# Fitting an antibody to an acidic helix and its neighboring loop

How does a binder cover greasy side chains without stranding the charges beside them? This site on the DUF1476 domain-containing protein from Polymorphobacter combines an acid-rich helix, nearby arginines and a short loop bearing a methionine.

Target: MTTFDEREAGFEAKFTHDADVEFRIVARANKLLGTWAAGKLGMTPEASEDYARTVVHAEFEKAGHQGVFDKIFSDLAVRGIGISAADVRAAMDATQAEARHQIMDVA

Starting antibody Fv: VH: EVQLLESGPELVRLGASVKVSCKASGYFSIFNYMYWVKQSHGKSLEWIGYIYAFDGQTSYNQKFKGKATLTVDKSSSTAFMHLNSLTSEDSAVYYCARYDGADTDDESSYYWGQGTSVTVSS VL: DIVMTQAAPSVPVTPGESVSISCRSSKSLEFFDGKSYLYWFLQRPGQSPQLLIYRASNRQSGVPDRFSGSGSGTAFTLRISKVEAEDVGVYYCMQGLFAPATFGGGTKLDVK

The predicted pose of the binder on its target:
């Protein structure tokens, strides 16, 4: 009993840990991305922190990070910022990679 | 708790340069901005600019472009401001400041250094 | 740059009285999230500035509830009810929406 319960508990703990790590990576990536976008919008650090929070929340609106893309691209377009969809997607990829690096402590 | 400790007072000559440091203690996040602020005696506060610790991105008040240069050393949690070609108009107290926006509104705050007095002598 | 104006450079006040300090901005400080990015600071003699109010009306933790902020868009007010002797200093408004952040000229509160 103990050996089986210990193996099942270990598997569940590892699965929960890996899911927690992925959630932290996504949250950090969206904070980095929100800060990048706020810079393009010419915002102060004060407004940038609040803006990044709205980007983090947009993650939960649509599947596949589409909510985040839609929000950032729309916000930039409303302000007349000439950043293409490809540039936004490149920033999303870059911030995801950097967030993963920071969370995984691979430096 | 975050504390910002600035370098000590400076007495410098006309035309010289000065470098002011601002060391953060406690939790330091690479996602924080460090502001620098000038306050001439008896006058209001002026933001010089800020630097984003993550990637070194800076934004300068146009008034201070060419006068001030902001850098950060992430490994030592220290921000720096370099002022060049000093004149009497540069005599002031210089503050570093960090804005912490938290996930909730009740944790938003500013952390200020104690101020660094720079006096430019003729 | 967004110009911040505090029309009154000083206000004398007696302890126990209430006072209001006005601030105006040259452009709306309201972002598309509906929040106005107006900040109030107190600088007591010989000290660094201290945040009192963030985003127009939110009191910073540890700030007494006799301090309150109001207004939106381009016109803002800091109200101090039942002023105490420790409230002496210079009060600055600041816009924190678009870089560079800018301060008003300050309003000195002279507590008798």
């Amino acid at each position: 009993m103990t050996t089986f319960d210990e193996r099942e508990a270990g598997f569940e703990a590892k699965f929960t840990h890996d899911a927690d790590v992925e959630f932290r990576i996504v949250a950090r990536a969206n904070k980095l991305l929100g800060t990048w976008a706020a810079g393009k919008l010419g915002m102060t650090p004060e407004a940038s922190e609040d803006y990044a929070r709205t980007v983090v929340h947009a993650e939960f609106e649509k599947a596949g990070h589409q909510g985040v893309f839609d929000k950032i691209f729309s916000d930039l377009a409303v302000r007349g910022i000439g950043i293409s969809a490809a540039d936004v997607r490149a920033a999303m990829d870059a911030t995801q990679a950097e967030a993963r690096h920071q969370i995984m402590d691979v430096a | 708790e975050v504390q910002l400790l600035e370098s000590g007072p400076e007495l410098v000559r006309l035309g010289a340069s000065v470098k002011v440091s601002c060391k953060a203690s406690g939790y330091f996040s690479i996602f924080n901005y460090m502001y620098w602020v000038k306050q001439s005696h008896g006058k209001s506060l002026e933001w010089i600019g800020y630097i984003y610790a993550f990637d070194g991105q800076t934004s300068y008040n146009q008034k201070f472009k060419g006068k001030a240069t902001l850098t950060v050393d992430k490994s030592s949690s220290t921000a720096f401001m370099h002022l060049n070609s000093l004149t009497s108009e540069d005599s002031a107290v210089y503050y570093c400041a960090r804005y912490d926006g938290a996930d909730t509104d009740d944790e938003s705050s500013y952390y200020w250094g104690q101020g660094t007095s720079v006096t430019v002598s003729s | 740059d967004i110009v911040m104006t505090q029309a009154a450079p000083s206000v004398p006040v007696t302890p126990g009285e209430s006072v209001s300090i006005s601030c105006r901005s040259s452009k709306s400080l309201e972002f598309f999230d509906g929040k106005s990015y107006l900040y109030w600071f107190l600088q007591r003699p010989g000290q660094s500035p201290q945040l009192l109010i963030y985003r127009a009306s939110n009191r910073q933790s540890g700030v007494p509830d006799r301090f309150s902020g109001s207004g939106s868009g381009t016109a803002f007010t800091l109200r101090i009810s039942k002023v105490e002797a420790e409230d002496v200093g210079v009060y600055y408004c600041m816009q924190g929406l678009f870089a560079p952040a800018t301060f008003g000229g300050g309003t000195k509160l002279d507590v008798k």

Binder residues are always labelled heavy or light, and all others belong to the target. Numbering runs sequentially along each chain. Structures and binding outcomes alike are computed, and none has been measured. Each variant is built on the best design so far, called the reference.

## Heavy tyrosine 99 to tryptophan, light tyrosine 37 to arginine, light alanine 101 to histidine

Heavy Tyr99 rests against Glu46 and Glu49, light Tyr37 touches Ala47 and hydrogen-bonds to Asp50, and light Ala101 grazes Thr44. Do these changes make the binder stickier?

Result: Yes, it is predicted to be stickier, and becomes the reference. In a shifted pose, heavy Trp99 contacts Glu46, light Arg37 salt-bridges Asp50, and light His101 touches Thr44 and hydrogen-bonds to Glu46. Better pairing with the acids may explain their joint gain.

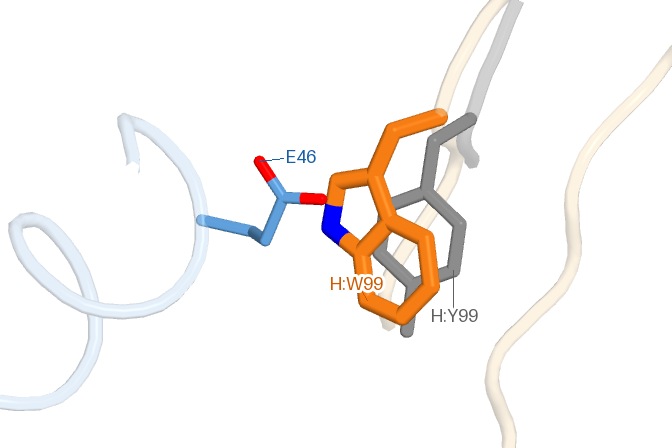
Heavy tyrosine 99 to tryptophan near Glu46, with the old side chain gray, the new orange and target residues blue. These views use one predicted model apiece and draw its polar contacts as dashes; the description keeps to bonds found in a majority of the models.

## Heavy tyrosine 35 to glutamine, light leucine 97 to lysine

Heavy Tyr35 touches Pro45 and hydrogen-bonds to Glu46. Light Leu97 lies against Met43 and bonds backbone to backbone with Thr44. Is my colleague right that this variant binds more poorly?

Result: Yes, predicted binding is far poorer. No reliable pose emerges, perhaps because both replacements sacrifice nonpolar packing.

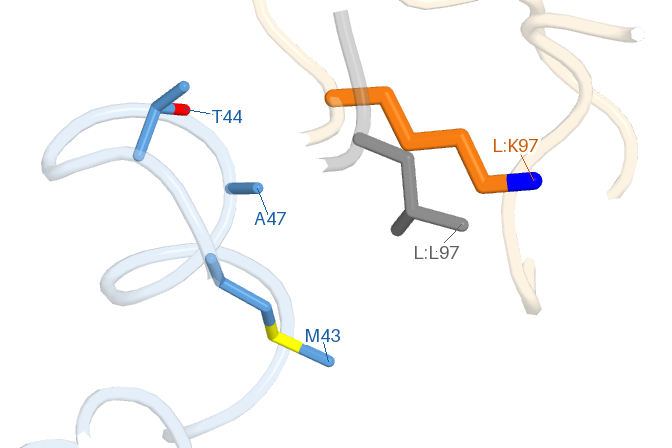
Light leucine 97 to lysine beside Met43 and Thr44.

## Light leucine 97 to asparagine

Would changing only this partner of Met43 and Thr44 compromise the hold?

Result: Yes, the modelled hold is much weaker. The backbone bond survives, but Met43 packing disappears and the pose shifts, suggesting that the greasy side chain matters.

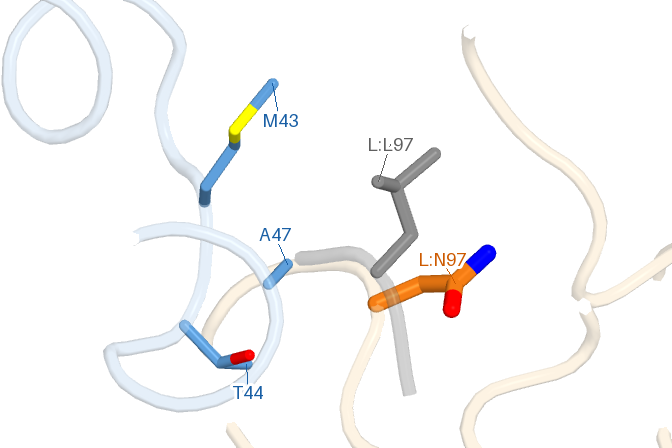
Light leucine 97 to asparagine beside Met43 and Thr44.

## Heavy tyrosine 50 to asparagine, light glycine 96 to serine, light alanine 99 to arginine

Heavy Tyr50 covers Pro45, while the backbones of light Gly96 and light Ala99 hydrogen-bond to Thr44 and Gly42, respectively. Is this variant stickier?

Result: No, it is computed to be far less sticky, with no dependable pose. Uncovering Pro45 or crowding the target loop could be responsible.

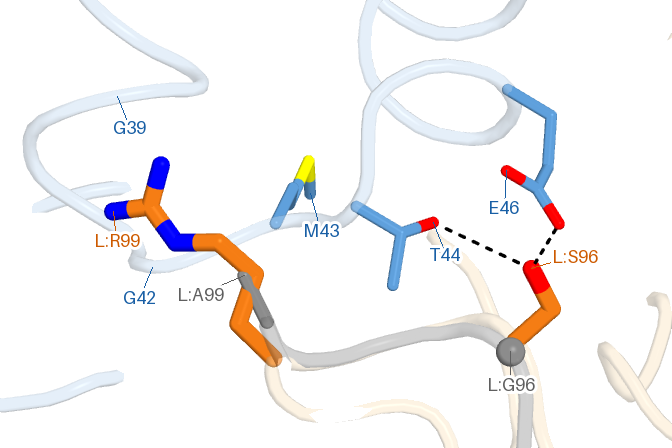
Light alanine 99 to arginine and light glycine 96 to serine near Gly42 and Thr44.

## Heavy tyrosine 35 to leucine, light leucine 97 to valine

Heavy Tyr35 meets Pro45 and Glu46, and light Leu97 meets Met43 and Thr44. Does binding suffer, as my colleague suspects?

Result: Yes, predicted binding falls sharply. Heavy Leu35 keeps Pro45 but loses the Glu46 hydrogen bond, while light Val97 keeps Thr44 but misses Met43. Greasiness alone seems insufficient.

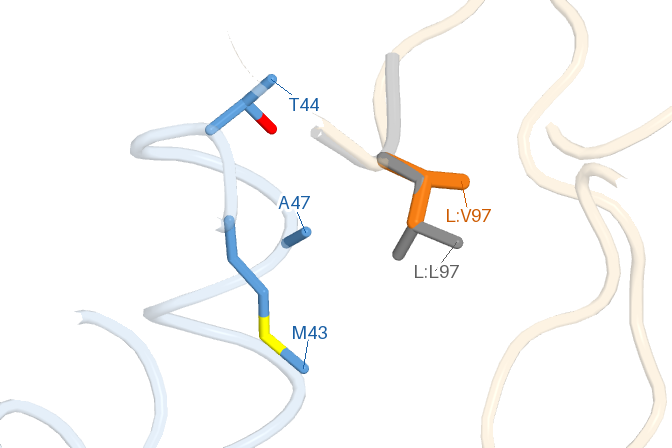
Light leucine 97 to valine beside Met43 and Thr44.

## Heavy aspartate 100 to glycine, heavy tyrosine 110 to leucine, light phenylalanine 98 to leucine

Heavy Asp100 has no steady target partner, heavy Tyr110 hydrogen-bonds to Glu46, and light Phe98 skims Leu41 through Thr44. Would these changes loosen the hold?

Result: Yes, the expected hold is far looser. No pose is trustworthy, though removing a hydroxyl from beside Glu46 plausibly contributes.

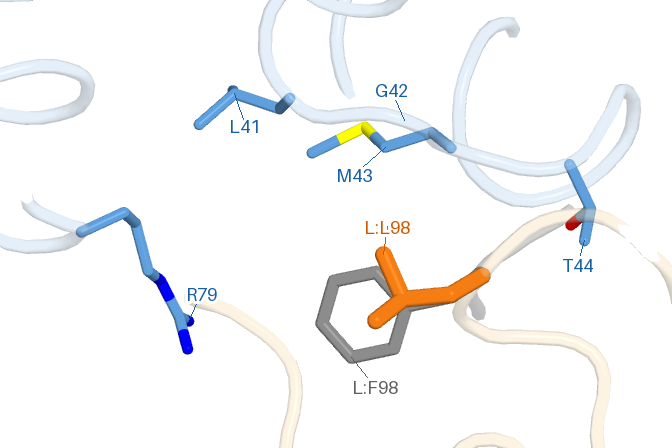
Light phenylalanine 98 to leucine near Leu41 and Met43.

## Light arginine 37 to tyrosine, light leucine 97 to arginine

Light Arg37 pairs with Asp50, and light Leu97 leans on Met43. Does replacing them make the binder stickier?

Result: No, it is predicted to be much less sticky, without a settled pose. Losing a salt bridge and putting charge against methionine may both hurt.

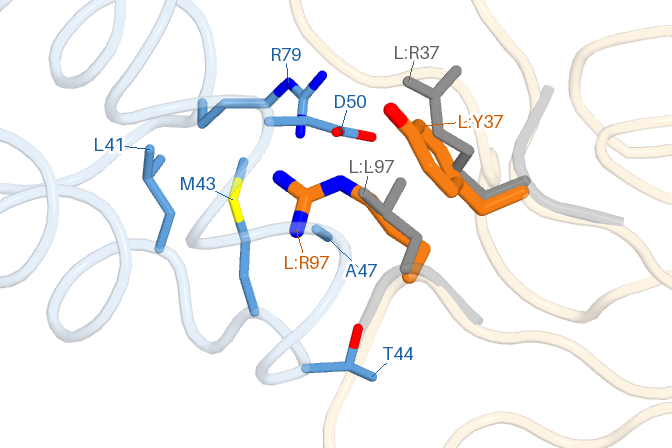
Light arginine 37 to tyrosine and light leucine 97 to arginine near Asp50 and Met43.

## Heavy tyrosine 35 to asparagine, light arginine 37 to serine, light leucine 97 to tyrosine

The old residues engage Glu46, Asp50 and Met43, respectively. My colleague expects poorer binding. Is that fair?

Result: Yes, computed binding is far poorer. No convincing pose remains, possibly because three contacts are disturbed together.

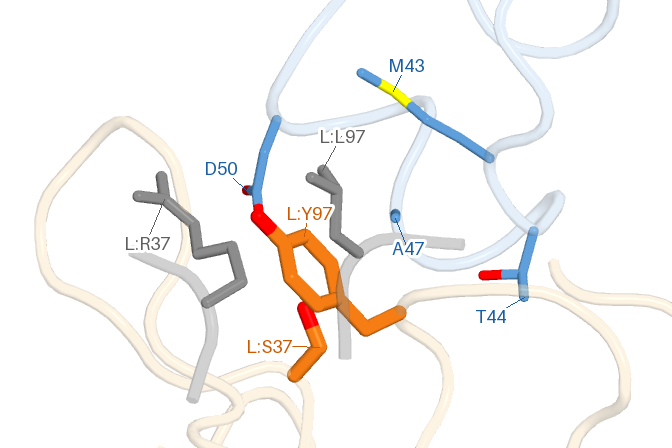
Light leucine 97 to tyrosine and light arginine 37 to serine near Met43 and Asp50.

## Light phenylalanine 32, phenylalanine 98 and alanine 99, each to leucine

Light Phe32 nestles among Leu41, Met43, Tyr51, Asp75 and Arg79. Light Phe98 brushes the target loop, where light Ala99 bonds to Gly42. Would three leucines compromise the hold?

Result: Yes, severely, the prediction says. The pose is uncertain, but lost aromatic surface is a plausible cause.

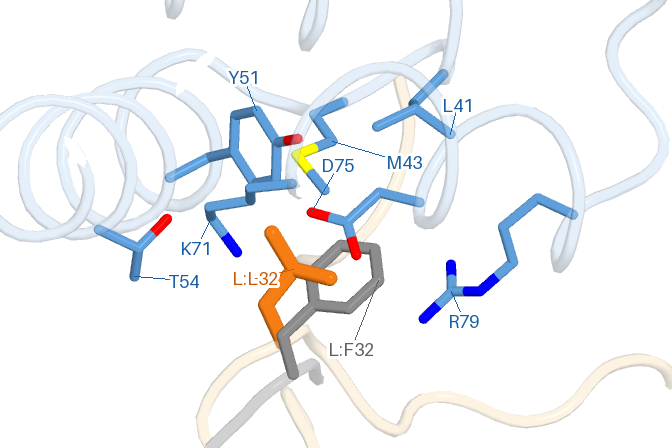
Light phenylalanine 32 to leucine near Met43, Tyr51 and Asp75.

## Light phenylalanine 98 to arginine

This ring makes only glancing contact with Leu41 through Thr44. Is arginine stickier?

Result: No, it is modelled as far less sticky, with no clear pose. Positive charge may sit badly near Met43 and Arg79.

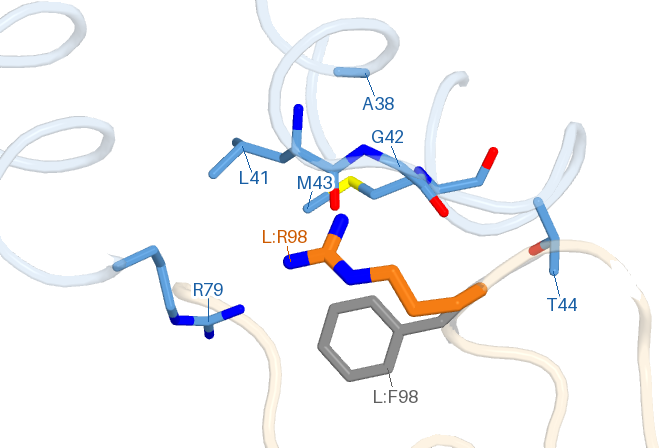
Light phenylalanine 98 to arginine near Leu41, Met43 and Arg79.

## Light alanine 99 to leucine

Light Ala99 shares a backbone hydrogen bond with Gly42. Is my colleague right that leucine binds more poorly?

Result: No, predicted binding is stronger, and this becomes the reference. Light Leu99 keeps the bond and adds packing against Met43 and Thr44, probably burying more nonpolar surface. The three-leucine loss therefore likely came from one or both phenylalanine changes.

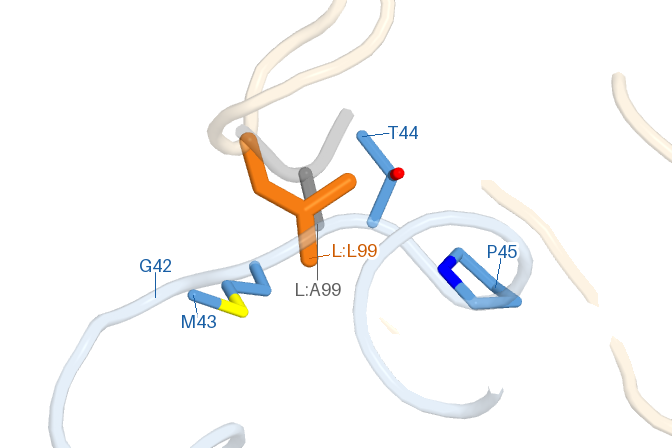
Light alanine 99 to leucine beside Gly42, Met43 and Thr44.

## Light serine 36 to glycine, light arginine 37 to leucine, light histidine 101 to alanine

Light Ser36 makes no lasting target contact, light Arg37 touches Ala47 and pairs with Asp50, and light His101 meets Thr44. Would these changes weaken the hold?

Result: Yes, the computed hold weakens greatly, leaving no reliable pose. Depriving Asp50 of its countercharge may contribute.

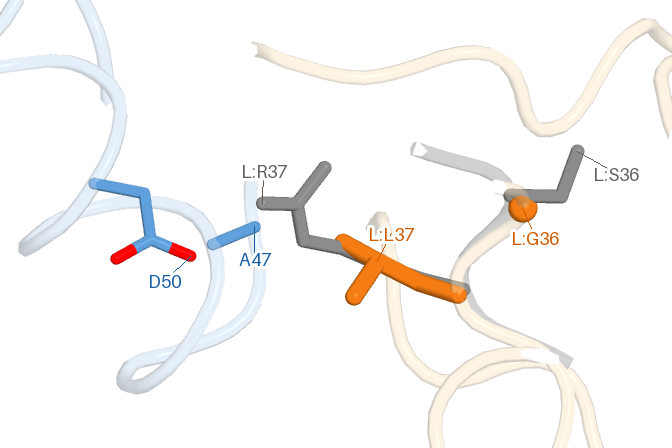
Light arginine 37 to leucine and light serine 36 to glycine near Ala47 and Asp50.

## Heavy glycine 101 to arginine, light glycine 96 to alanine

Heavy Gly101 lacks a steady target contact, while the light Gly96 backbone bonds to Thr44. Does adding side chains make the binder stickier?

Result: Yes, it is predicted to be stickier, and both changes join the reference. Heavy Arg101 salt-bridges Glu49 and Asp50 despite nearby Arg53, which now pairs with heavy Asp106. Light Ala96 keeps its bond and touches Glu46. Charge pairing, snugger packing or both could help.

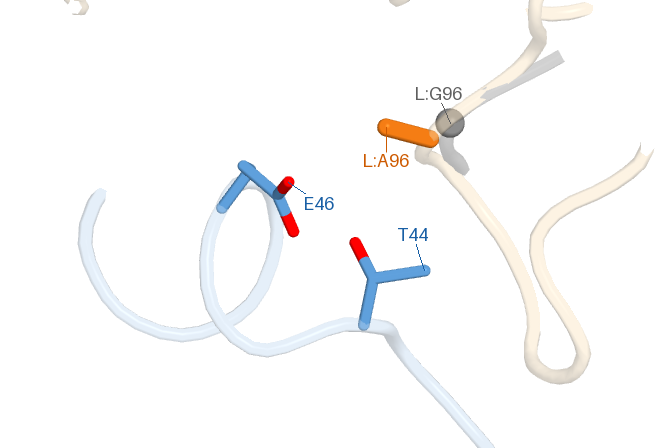
Light glycine 96 to alanine beside Thr44 and Glu46.

## Light phenylalanine 31 to aspartate, light arginine 37 to glutamine, light phenylalanine 98 to leucine

Both rings now contact Leu41, Met43 and Arg79, while light Arg37 pairs with Asp50. Is binding poorer, as my colleague thinks?

Result: Yes, modelled binding is far poorer. The pose shifts, light Asp31 approaches the like-charged Asp50, light Gln37 touches Ala47 instead of Asp50, and light Leu98 only grazes the loop. Packing and electrostatics probably both suffer.

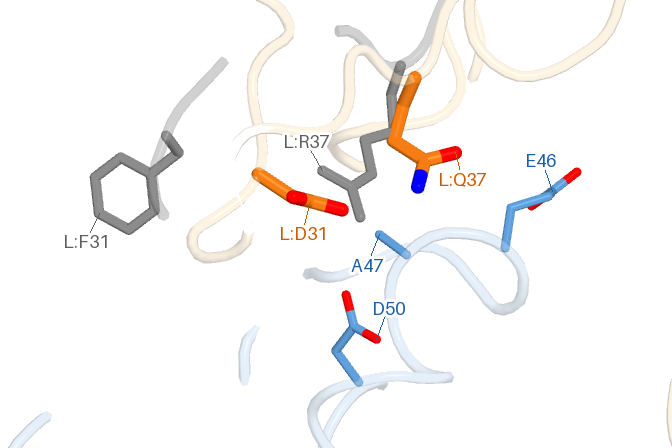
Light phenylalanine 31 to aspartate and light arginine 37 to glutamine near Ala47 and Asp50.

## Heavy threonine 104 to aspartate, light phenylalanine 31 to aspartate

Heavy Thr104 has no regular target partner, whereas light Phe31 covers Leu41, Met43, Asp75 and Arg79. Would two aspartates compromise the hold?

Result: Yes, the predicted loss is large. In a shifted pose, heavy Asp104 brushes Lys31 and Arg53, light Asp31 scarcely reaches Ala47, and heavy Arg101 loses its Asp50 bridge. The missing ring is the likelier cause.

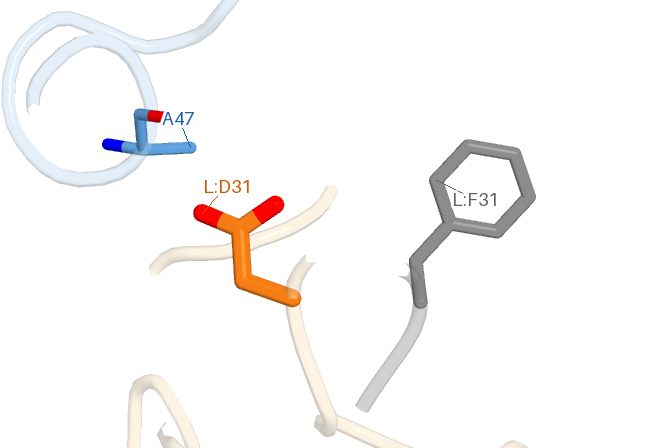
Light phenylalanine 31 to aspartate near Ala47.

## Heavy threonine 104 to aspartate

Does changing only this threonine, which has no steady target contact, make the binder stickier?

Result: No, it is computed to be about equally sticky, so the reference stays. Heavy Asp104 also finds no lasting partner, which implicates light Asp31 in the previous loss.

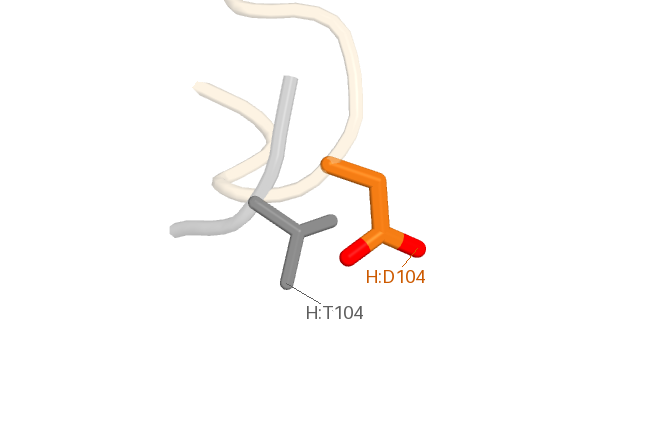
Heavy threonine 104 to aspartate, with no target residue close enough to draw.

## Light aspartate 33 to alanine, light phenylalanine 98 to leucine

Light Asp33 sits near the like-charged Asp50, and light Phe98 contacts Leu41, Met43 and Arg79. Is my colleague right to expect poorer binding?

Result: Yes, predicted binding is poorer. Light Ala33 makes no steady contact, and light Leu98 retains only Met43. Lost packing may outweigh any relief from repulsion.

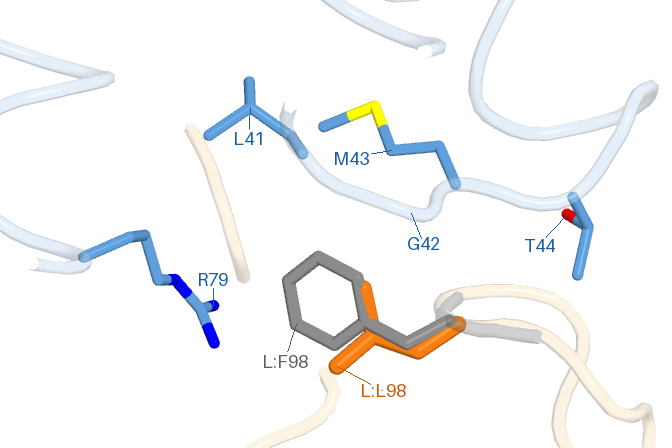
Light phenylalanine 98 to leucine near Leu41, Met43 and Arg79.

## What this target wants

The best design overall: VH: EVQLLESGPELVRLGASVKVSCKASGYFSIFNYMYWVKQSHGKSLEWIGYIYAFDGQTSYNQKFKGKATLTVDKSSSTAFMHLNSLTSEDSAVYYCARWDRADTDDESSYYWGQGTSVTVSS VL: DIVMTQAAPSVPVTPGESVSISCRSSKSLEFFDGKSRLYWFLQRPGQSPQLLIYRASNRQSGVPDRFSGSGSGTAFTLRISKVEAEDVGVYYCMQALFLPHTFGGGTKLDVK

It carries heavy Trp99 and Arg101 with light Arg37, Ala96, Leu99 and His101. Its modelled interface is confident, and its predicted binding is far better than the starting design's.

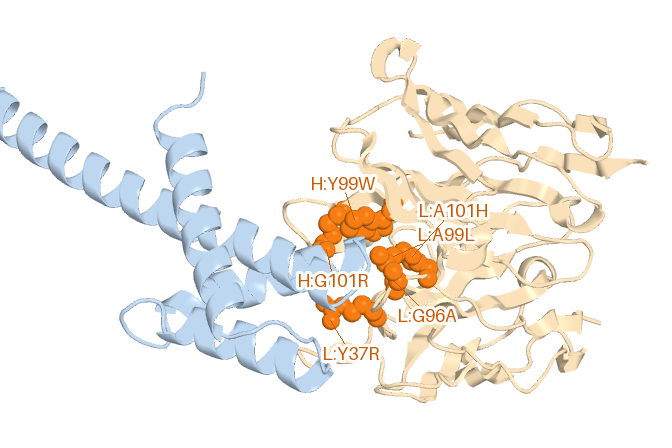
The final complex, with the target pale blue, the binder pale orange and changed side chains as orange spheres.

Along the acidic helix, the predictions favor arginines at light 37 and heavy 101, hydrogen bonds to Glu46 from heavy Tyr35, heavy Tyr110 and light His101, and aromatic rings around Pro45. These preferences come from combined changes, so individual contributions remain uncertain.

Around Met43, they favor leucines at light 97 and 99 and phenylalanines at light 31, 98 and probably 32, with the backbone bonds to Gly42 and Thr44 intact. They disfavor shrinking those rings, putting polar or charged side chains into that greasy cluster, and stripping Glu46 or Asp50 of their partners.